Q: Which surface of its target, a GyrI-like domain-containing protein from Pseudoclavibacter, does this nanobody cover?

Target: MPETLPLPESPRQGVERFELAAVPLAVARYDNVSMGDLRTLFDTTFQAMGAAIGADKVHPAGPALAVYHGDPSQTFDVEIGFPVSESVREKIIVGDIAIQNSWLPAGPAAGATHLGSFDGLGESWGRLMQDVQDSGDAPGSMVEIYVTEPNPDMNPDDLRTDLIVSLAPRE

Starting nanobody: EVQLVESGGGLVQAGGSLGLSCSASGLQLILSTVGWYRQAPGKQREFVARISSGGSTKYADTVKGRFTISRDNAKNTVYLQMNSLKPEDTAVYYCSSARARFSNYWGQGTLVTVSS

Folding the sequences together gives this model.
């Protein structure tokens, strides 16, 4: 069975616990960036990714996503891209961007669904991370999955973004 | 730098046809939902048509059966074919794109005037 993103058909109610499979990703990776850089990094990545997809070099198997590593209040690393049906064997260079293989982190995770505009993501992440902290779990990488393809005329309340944080195993 | 540029506007007689284009630079439309919107003088901007990245379309009731949206990903361009035009279709037509996070871009618009 091919590994796929853990996207329930309906939005999650509150914070849920589950196991992540190691889903292959095609991403551009950026190290030591800040929140102010993200718009440019998303634009640059999707330009390169669109070219690679149009050239049949990348085969998306689900919605776009971002994976954050490190403390978002400081500098952090980010991977931006798609789950794929075939792992990227060799880096694909588009202009200055390297598209490369990565993996969704396998193992225990907590997740919640954000319904609404992207401006509200911070509050939803805050609630998820508070739940993780209250449970005594050790958070790892943070995953944003952009489930709804936005359009300019949609009700923002219909935007769905699934939030997932990987967890270190409990003893 | 992301830019969306509309073209194809002009003056046309009622009952005629006109094709609009929306071309993108700095943005790959294959990953985006692209919409056409219009604003007549003194009115609010209204939805006309959209096409998703997967090719699914939606139309405003006022244009169904007369307008067709399509995309050519190789040319990074979205089209709006407008048939059976009416004076009520007179407006500035805008294309707009949306994609995942950090998404909304708008063109400057192209004027379509439909005369009696």
């Amino acid at each position: 069975m091919p590994e796929t993103l853990p996207l329930p058909e309906s939005p999650r109610q509150g914070v849920e616990r589950f196991e992540l499979a190691a889903v292959p990703l095609a991403v551009a990776r950026y190290d030591n960036v800040s929140m102010g850089d993200l718009r440019t990094l998303f634009d640059t990545t999707f330009q390169a990714m669109g070219a690679a997809i149009g050239a049949d070099k990348v085969h998306p198997a689900g919605p776009a996503l971002a994976v954050y590593h490190g403390d978002p209040s400081q500098t952090f690393d980010v991977e931006i891209g798609f789950p794929v049906s075939e792992s990227v064997r060799e880096k694909i260079i588009v202009g200055d961007i390297a598209i490369q293989n990565s993996w969704l982190p396998a193992g225990p995770a907590a997740g919640a669904t954000h319904l609404g505009s992207f401006d509200g993501l911070g509050e939803s992440w805050g609630r998820l991370m508070q739940d993780v902290q209250d449970s005594g779990d050790a958070p790892g990488s943070m995953v944003e999955i952009y489930v709804t393809e936005p359009n300019p005329d949609m009700n923002p309340d219909d935007l769905r973004t699934d939030l997932i944080v990987s967890l270190a195993p409990r003893e | 730098e992301v830019q969306l540029v509309e073209s194809g506007g002009g003056l046309v007689q009622a009952g005629g046809s006109l094709g609009l284009s929306c071309s993108a630079s700095g943005l790959q439309l294959i990953l985006s939902t692209v919409g056409w919107y219009r604003q007549a003088p003194g009115k609010q901007r209204e939805f006309v048509a959209r096409i998703s990245s997967g090719g699914s379309t939606k139309y405003a009731d006022t244009v169904k059966g007369r307008f067709t949206i399509s995309r050519d990903n190789a040319k990074n361009t979205v089209y709006l074919q407008m048939n059976s035009l009416k004076p009520e279709d007179t407006a500035v037509y805008y294309c707009s794109s949306a994609r995942a996070r950090f998404s909304n871009y708008w063109g400057q618009g192209t004027l379509v005037t439909v005369s009696s």

A: It covers a helical stretch of the target from L38 to G50, an adjoining patch that includes Y68, F118, L121, E144 and Y146, and an acidic loop from E149 to D153. Numbering runs sequentially along each chain, with no antibody scheme. All structures and effects here come from comparing computed predictions, and none is measured. Each round mutates the template, the best design so far.

Q: What does S96->V do, at the base of the binder's CDR3?

A: The modelled interface is essentially unchanged, so the template stays. Serine and valine both rest against the target's P152, and the more hydrophobic side chain finds no new partner.

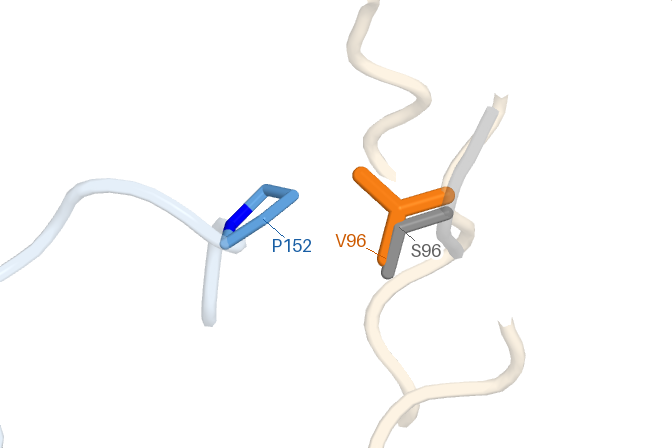
S96->V beside the target's P152, with the old side chain in gray, the new one in orange and target residues in blue. In every panel, a dashed line is a polar contact in that particular model; the discussion ignores those that don't recur across predictions.

Q: And I30->F, in CDR1?

A: Predicted stability is about the same, and the mutation is dropped. Isoleucine lies against the target's G50, and phenylalanine also reaches I53. However, the binder's L31 loses contact with the target's F46 and F82, so gains and losses may cancel.

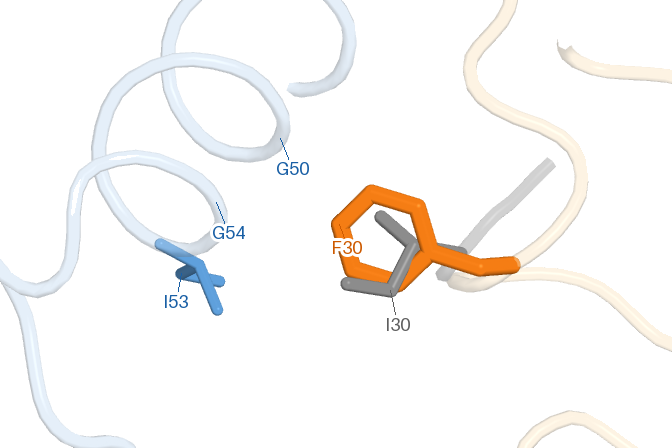
I30->F with the target's G50, I53 and G54.

Q: What about R101->Y, in CDR3?

A: It is predicted to destabilize the complex and is set aside. Arginine lies against the target's F42, F118, L121 and Y146, hydrogen-bonds to Y68 and forms a salt bridge with E144. The tyrosine variant has no reliable pose, but a neutral ring cannot replace that charge pairing.

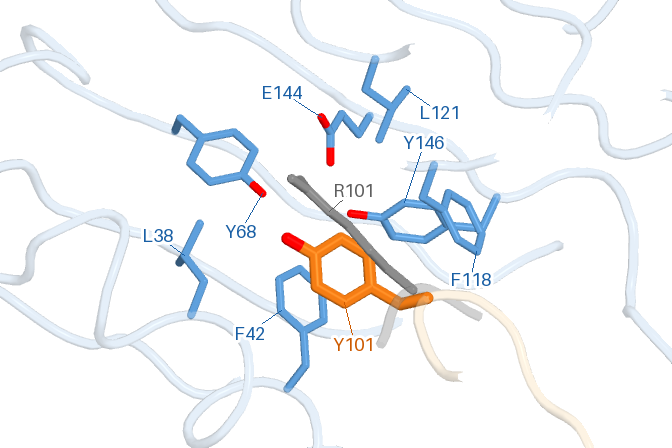
R101->Y among the target's F42, Y68, F118, L121, E144 and Y146.

Q: How does R101->L fare?

A: The modelled interface deteriorates, again without a dependable pose, so arginine stays. Taken together, these rounds suggest that hydrophobic bulk is not enough here. The site seems to suit a long side chain that passes the nonpolar residues and brings a positive tip to the target's E144.

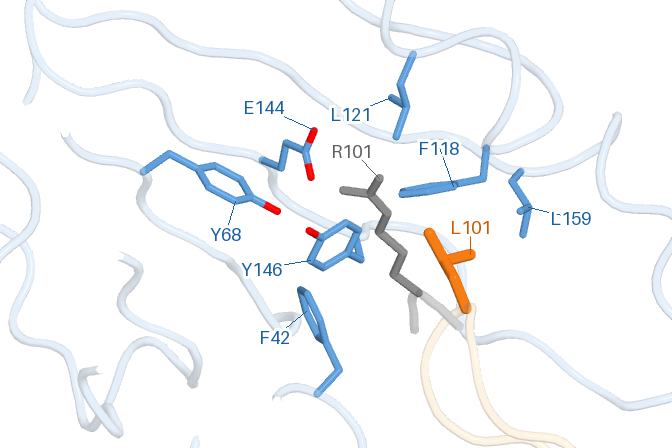
R101->L among the target's F42, Y68, F118, L121, E144 and Y146.

Q: What happens with R99->M, also in CDR3?

A: The modelled interface improves greatly, and this becomes the template. Arginine touches the target's F46 and forms a salt bridge with D43. Methionine gives up that bridge and nestles against F46 and F82, while the binder's S103 gains a hydrogen bond to D43. Some packing on the target's N151 and P152 is lost. A flexible, uncharged side chain probably suits this aromatic patch better, with D43 still finding polar partners.

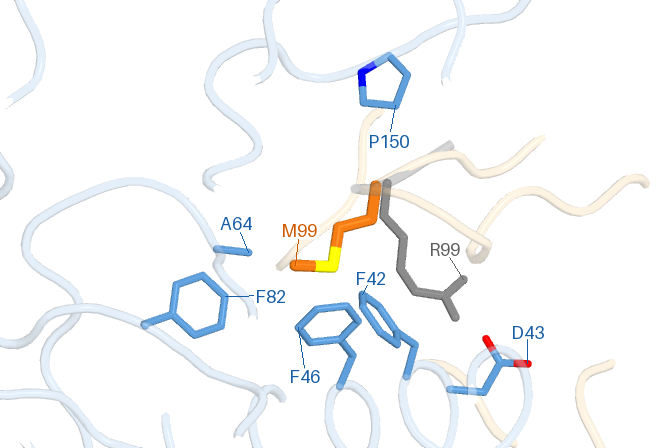
R99->M near the target's F42, D43, F46 and F82.

Q: What is the effect of T33->R, in CDR1?

A: It is predicted to destabilize the complex severely and is discarded. Threonine hydrogen-bonds to the target's E149. Arginine might seem a natural match for a glutamate, but the variant cannot be placed with confidence, perhaps because the side chain is too long for the space.

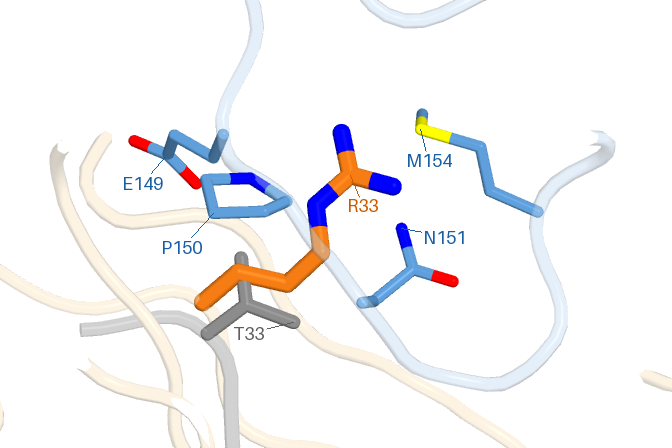
T33->R beside the target's E149, P150 and N151.

Q: And next door, S32->A?

A: This mutation is predicted to stabilize the complex, and it joins R99->M in the template. Serine and alanine both only graze the target's E149, so the contacts do not explain the gain.

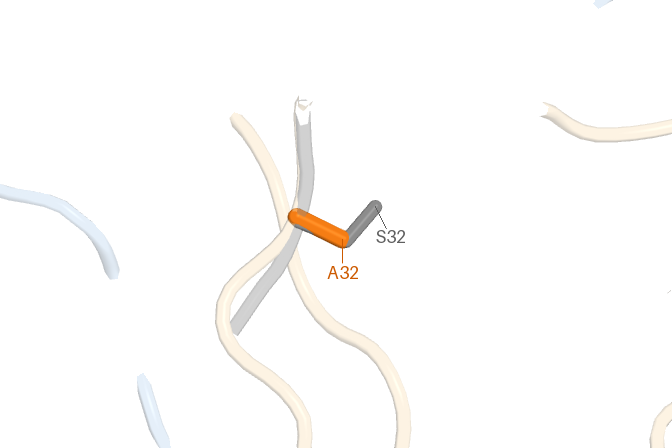
S32->A, with no target residue close enough to be drawn.

Q: What does T33->A do?

A: The modelled interface deteriorates sharply, and threonine is retained. Alanine still touches the target's E149 but has no hydroxyl to offer it, which points to the hydrogen bond as an important part of threonine's contribution.

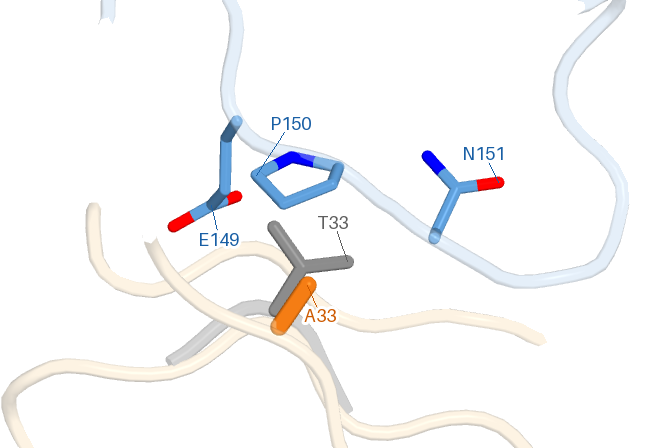
T33->A beside the target's E149, P150 and N151.

Q: And T33->G?

A: Glycine is predicted to destabilize the complex strongly, so the template stands. The hydrogen bond to the target's E149 gives way to a faint contact. Farther off, the binder's Q28 and S103 lose hydrogen bonds to the target's Q47 and D43, respectively, suggesting that the disturbance spreads.

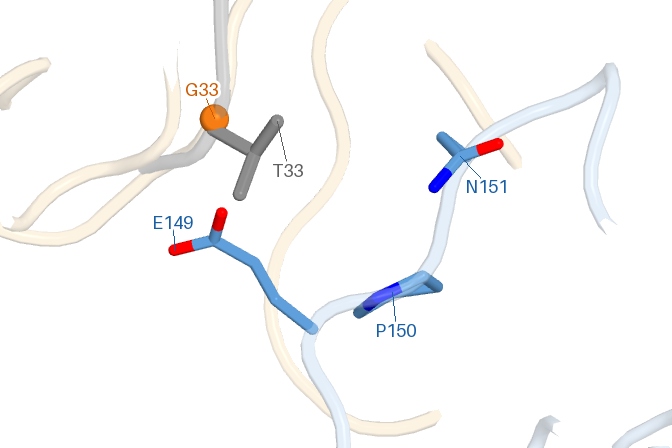
T33->G beside the target's E149, P150 and N151.

Q: Back in CDR3, what comes of F102->I?

A: Predicted stability hardly moves, and phenylalanine stays. It lies against the target's L38, R39 and F42, with a backbone hydrogen bond to R39, whereas isoleucine touches F42 and D43. Elsewhere, the binder's S103 loses its bond to D43, while its T33 gains one to the backbone of the target's P150. Either hydrophobic side chain seems acceptable.

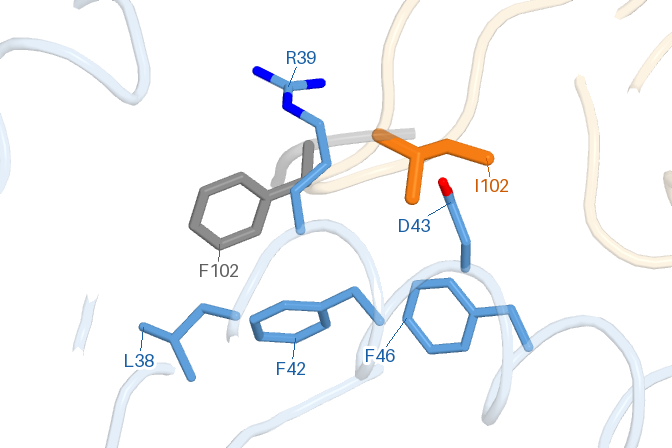
F102->I against the target's L38, R39, F42, D43 and F46.

Q: How about S53->F, in CDR2?

A: A large deterioration of the modelled interface follows, and the mutation is left out. Serine hydrogen-bonds to the target's E149 through both side chain and backbone, while phenylalanine merely brushes it. Backbone bonds from the binder's L27 and Q28 to the target's Q47 also vanish. A small polar residue appears to fit here far better than a bulky ring.

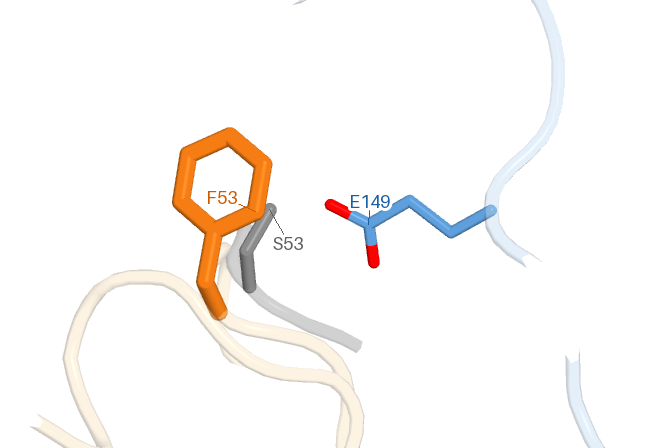
S53->F beside the target's E149.

Q: What does I30->R do?

A: The modelled interface improves, and the template takes on this mutation. Arginine keeps isoleucine's contact with the target's G50, extends to G54 and hydrogen-bonds to the G50 backbone, although the binder's L31 loses touch with the target's M49. Glycines leave the helix backbone accessible, which plausibly rewards a long hydrogen-bond donor. Phenylalanine could offer no such bond.

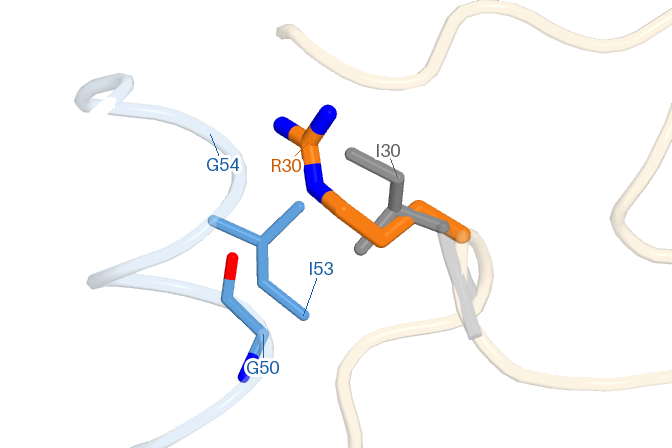
I30->R with the target's G50, I53 and G54.

Q: What does T33->G do on this template?

A: It is again predicted to destabilize the complex heavily and is not kept. The hydrogen bond to the target's E149 disappears. The binder's L27 and Q28 also lose their backbone bonds to the target's Q47, and new contacts to Q47 from the binder's E1 and V2 apparently do not compensate.

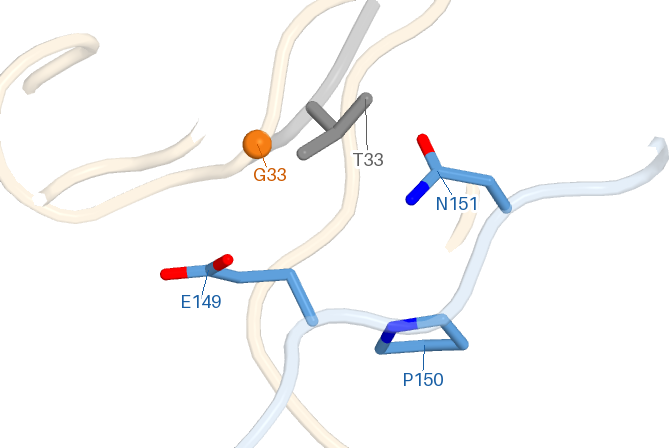
T33->G beside the target's E149, P150 and N151.

Q: And T33->R on the same template?

A: The modelled interface deteriorates drastically, so threonine remains. As before, no trustworthy pose emerges, and an opposite charge seems no substitute for threonine's short hydrogen bond to the target's E149.

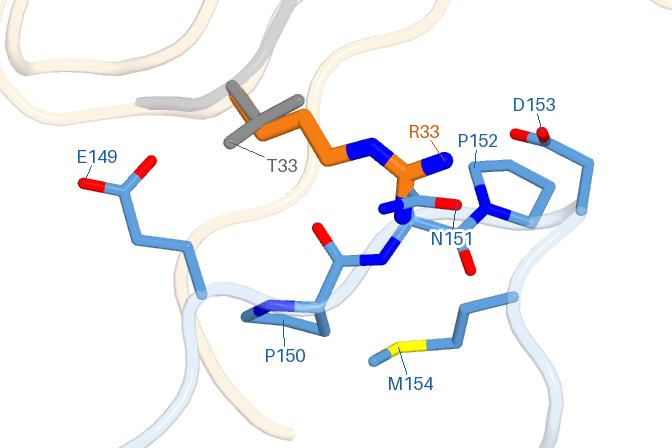
T33->R laid onto the earlier design's pose, along the target's loop from E149 to M154.

Q: What happens with L31->N, in CDR1?

A: Asparagine is predicted to destabilize the complex greatly and is dropped. Leucine sits against the target's F46, G50 and F82. The variant's pose is too uncertain to read, but a polar amide is probably a poor match for this nonpolar patch.

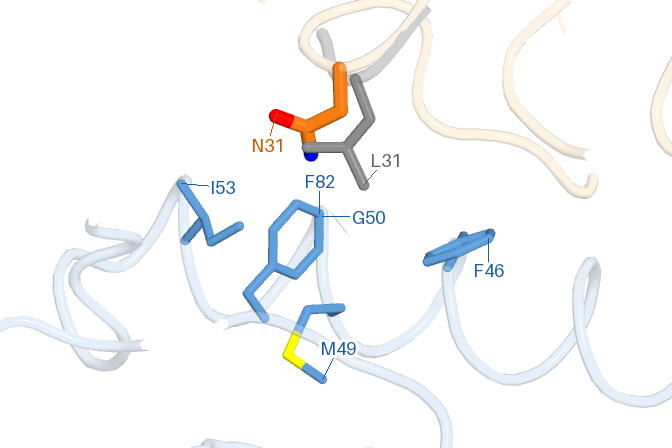
L31->N laid onto the earlier design's pose, near the target's F46, M49, G50, I53 and F82.

Q: Which design is best overall?

A: The one carrying I30->R, S32->A and R99->M. Its modelled interface is confidently placed and improves greatly on the start.

Final nanobody: EVQLVESGGGLVQAGGSLGLSCSASGLQLRLATVGWYRQAPGKQREFVARISSGGSTKYADTVKGRFTISRDNAKNTVYLQMNSLKPEDTAVYYCSSAMARFSNYWGQGTLVTVSS

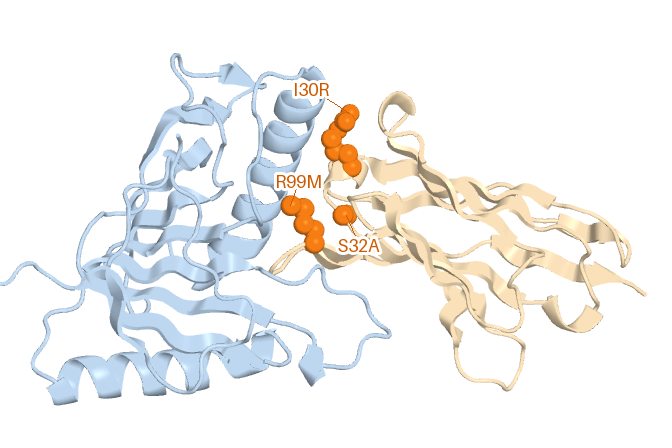
The whole final complex, with the target in pale blue, the binder in pale orange and the side chains that differ from the start as orange spheres.

Q: So what does this target want from a binder?

A: The predictions favor hydrophobic side chains, L31 and M99, on the patch around the target's F46, and R101 reaching past F118, L121 and Y146 to the target's E144. They favor small hydroxyl-bearing residues, T33 and S53, at the target's E149, and a long donor, R30, at the backbone of its G50. Alanine is preferred to serine at binder position 32 for unclear reasons, while positions 96 and 102 tolerate the hydrophobic replacements tried.

They argue against putting an amide at position 31, swapping R101 for a neutral hydrophobic residue, and losing the hydroxyls at 33 and 53. Nor is a nearby acid reason enough for arginine, which is favored at 101 but not at 33 or 99.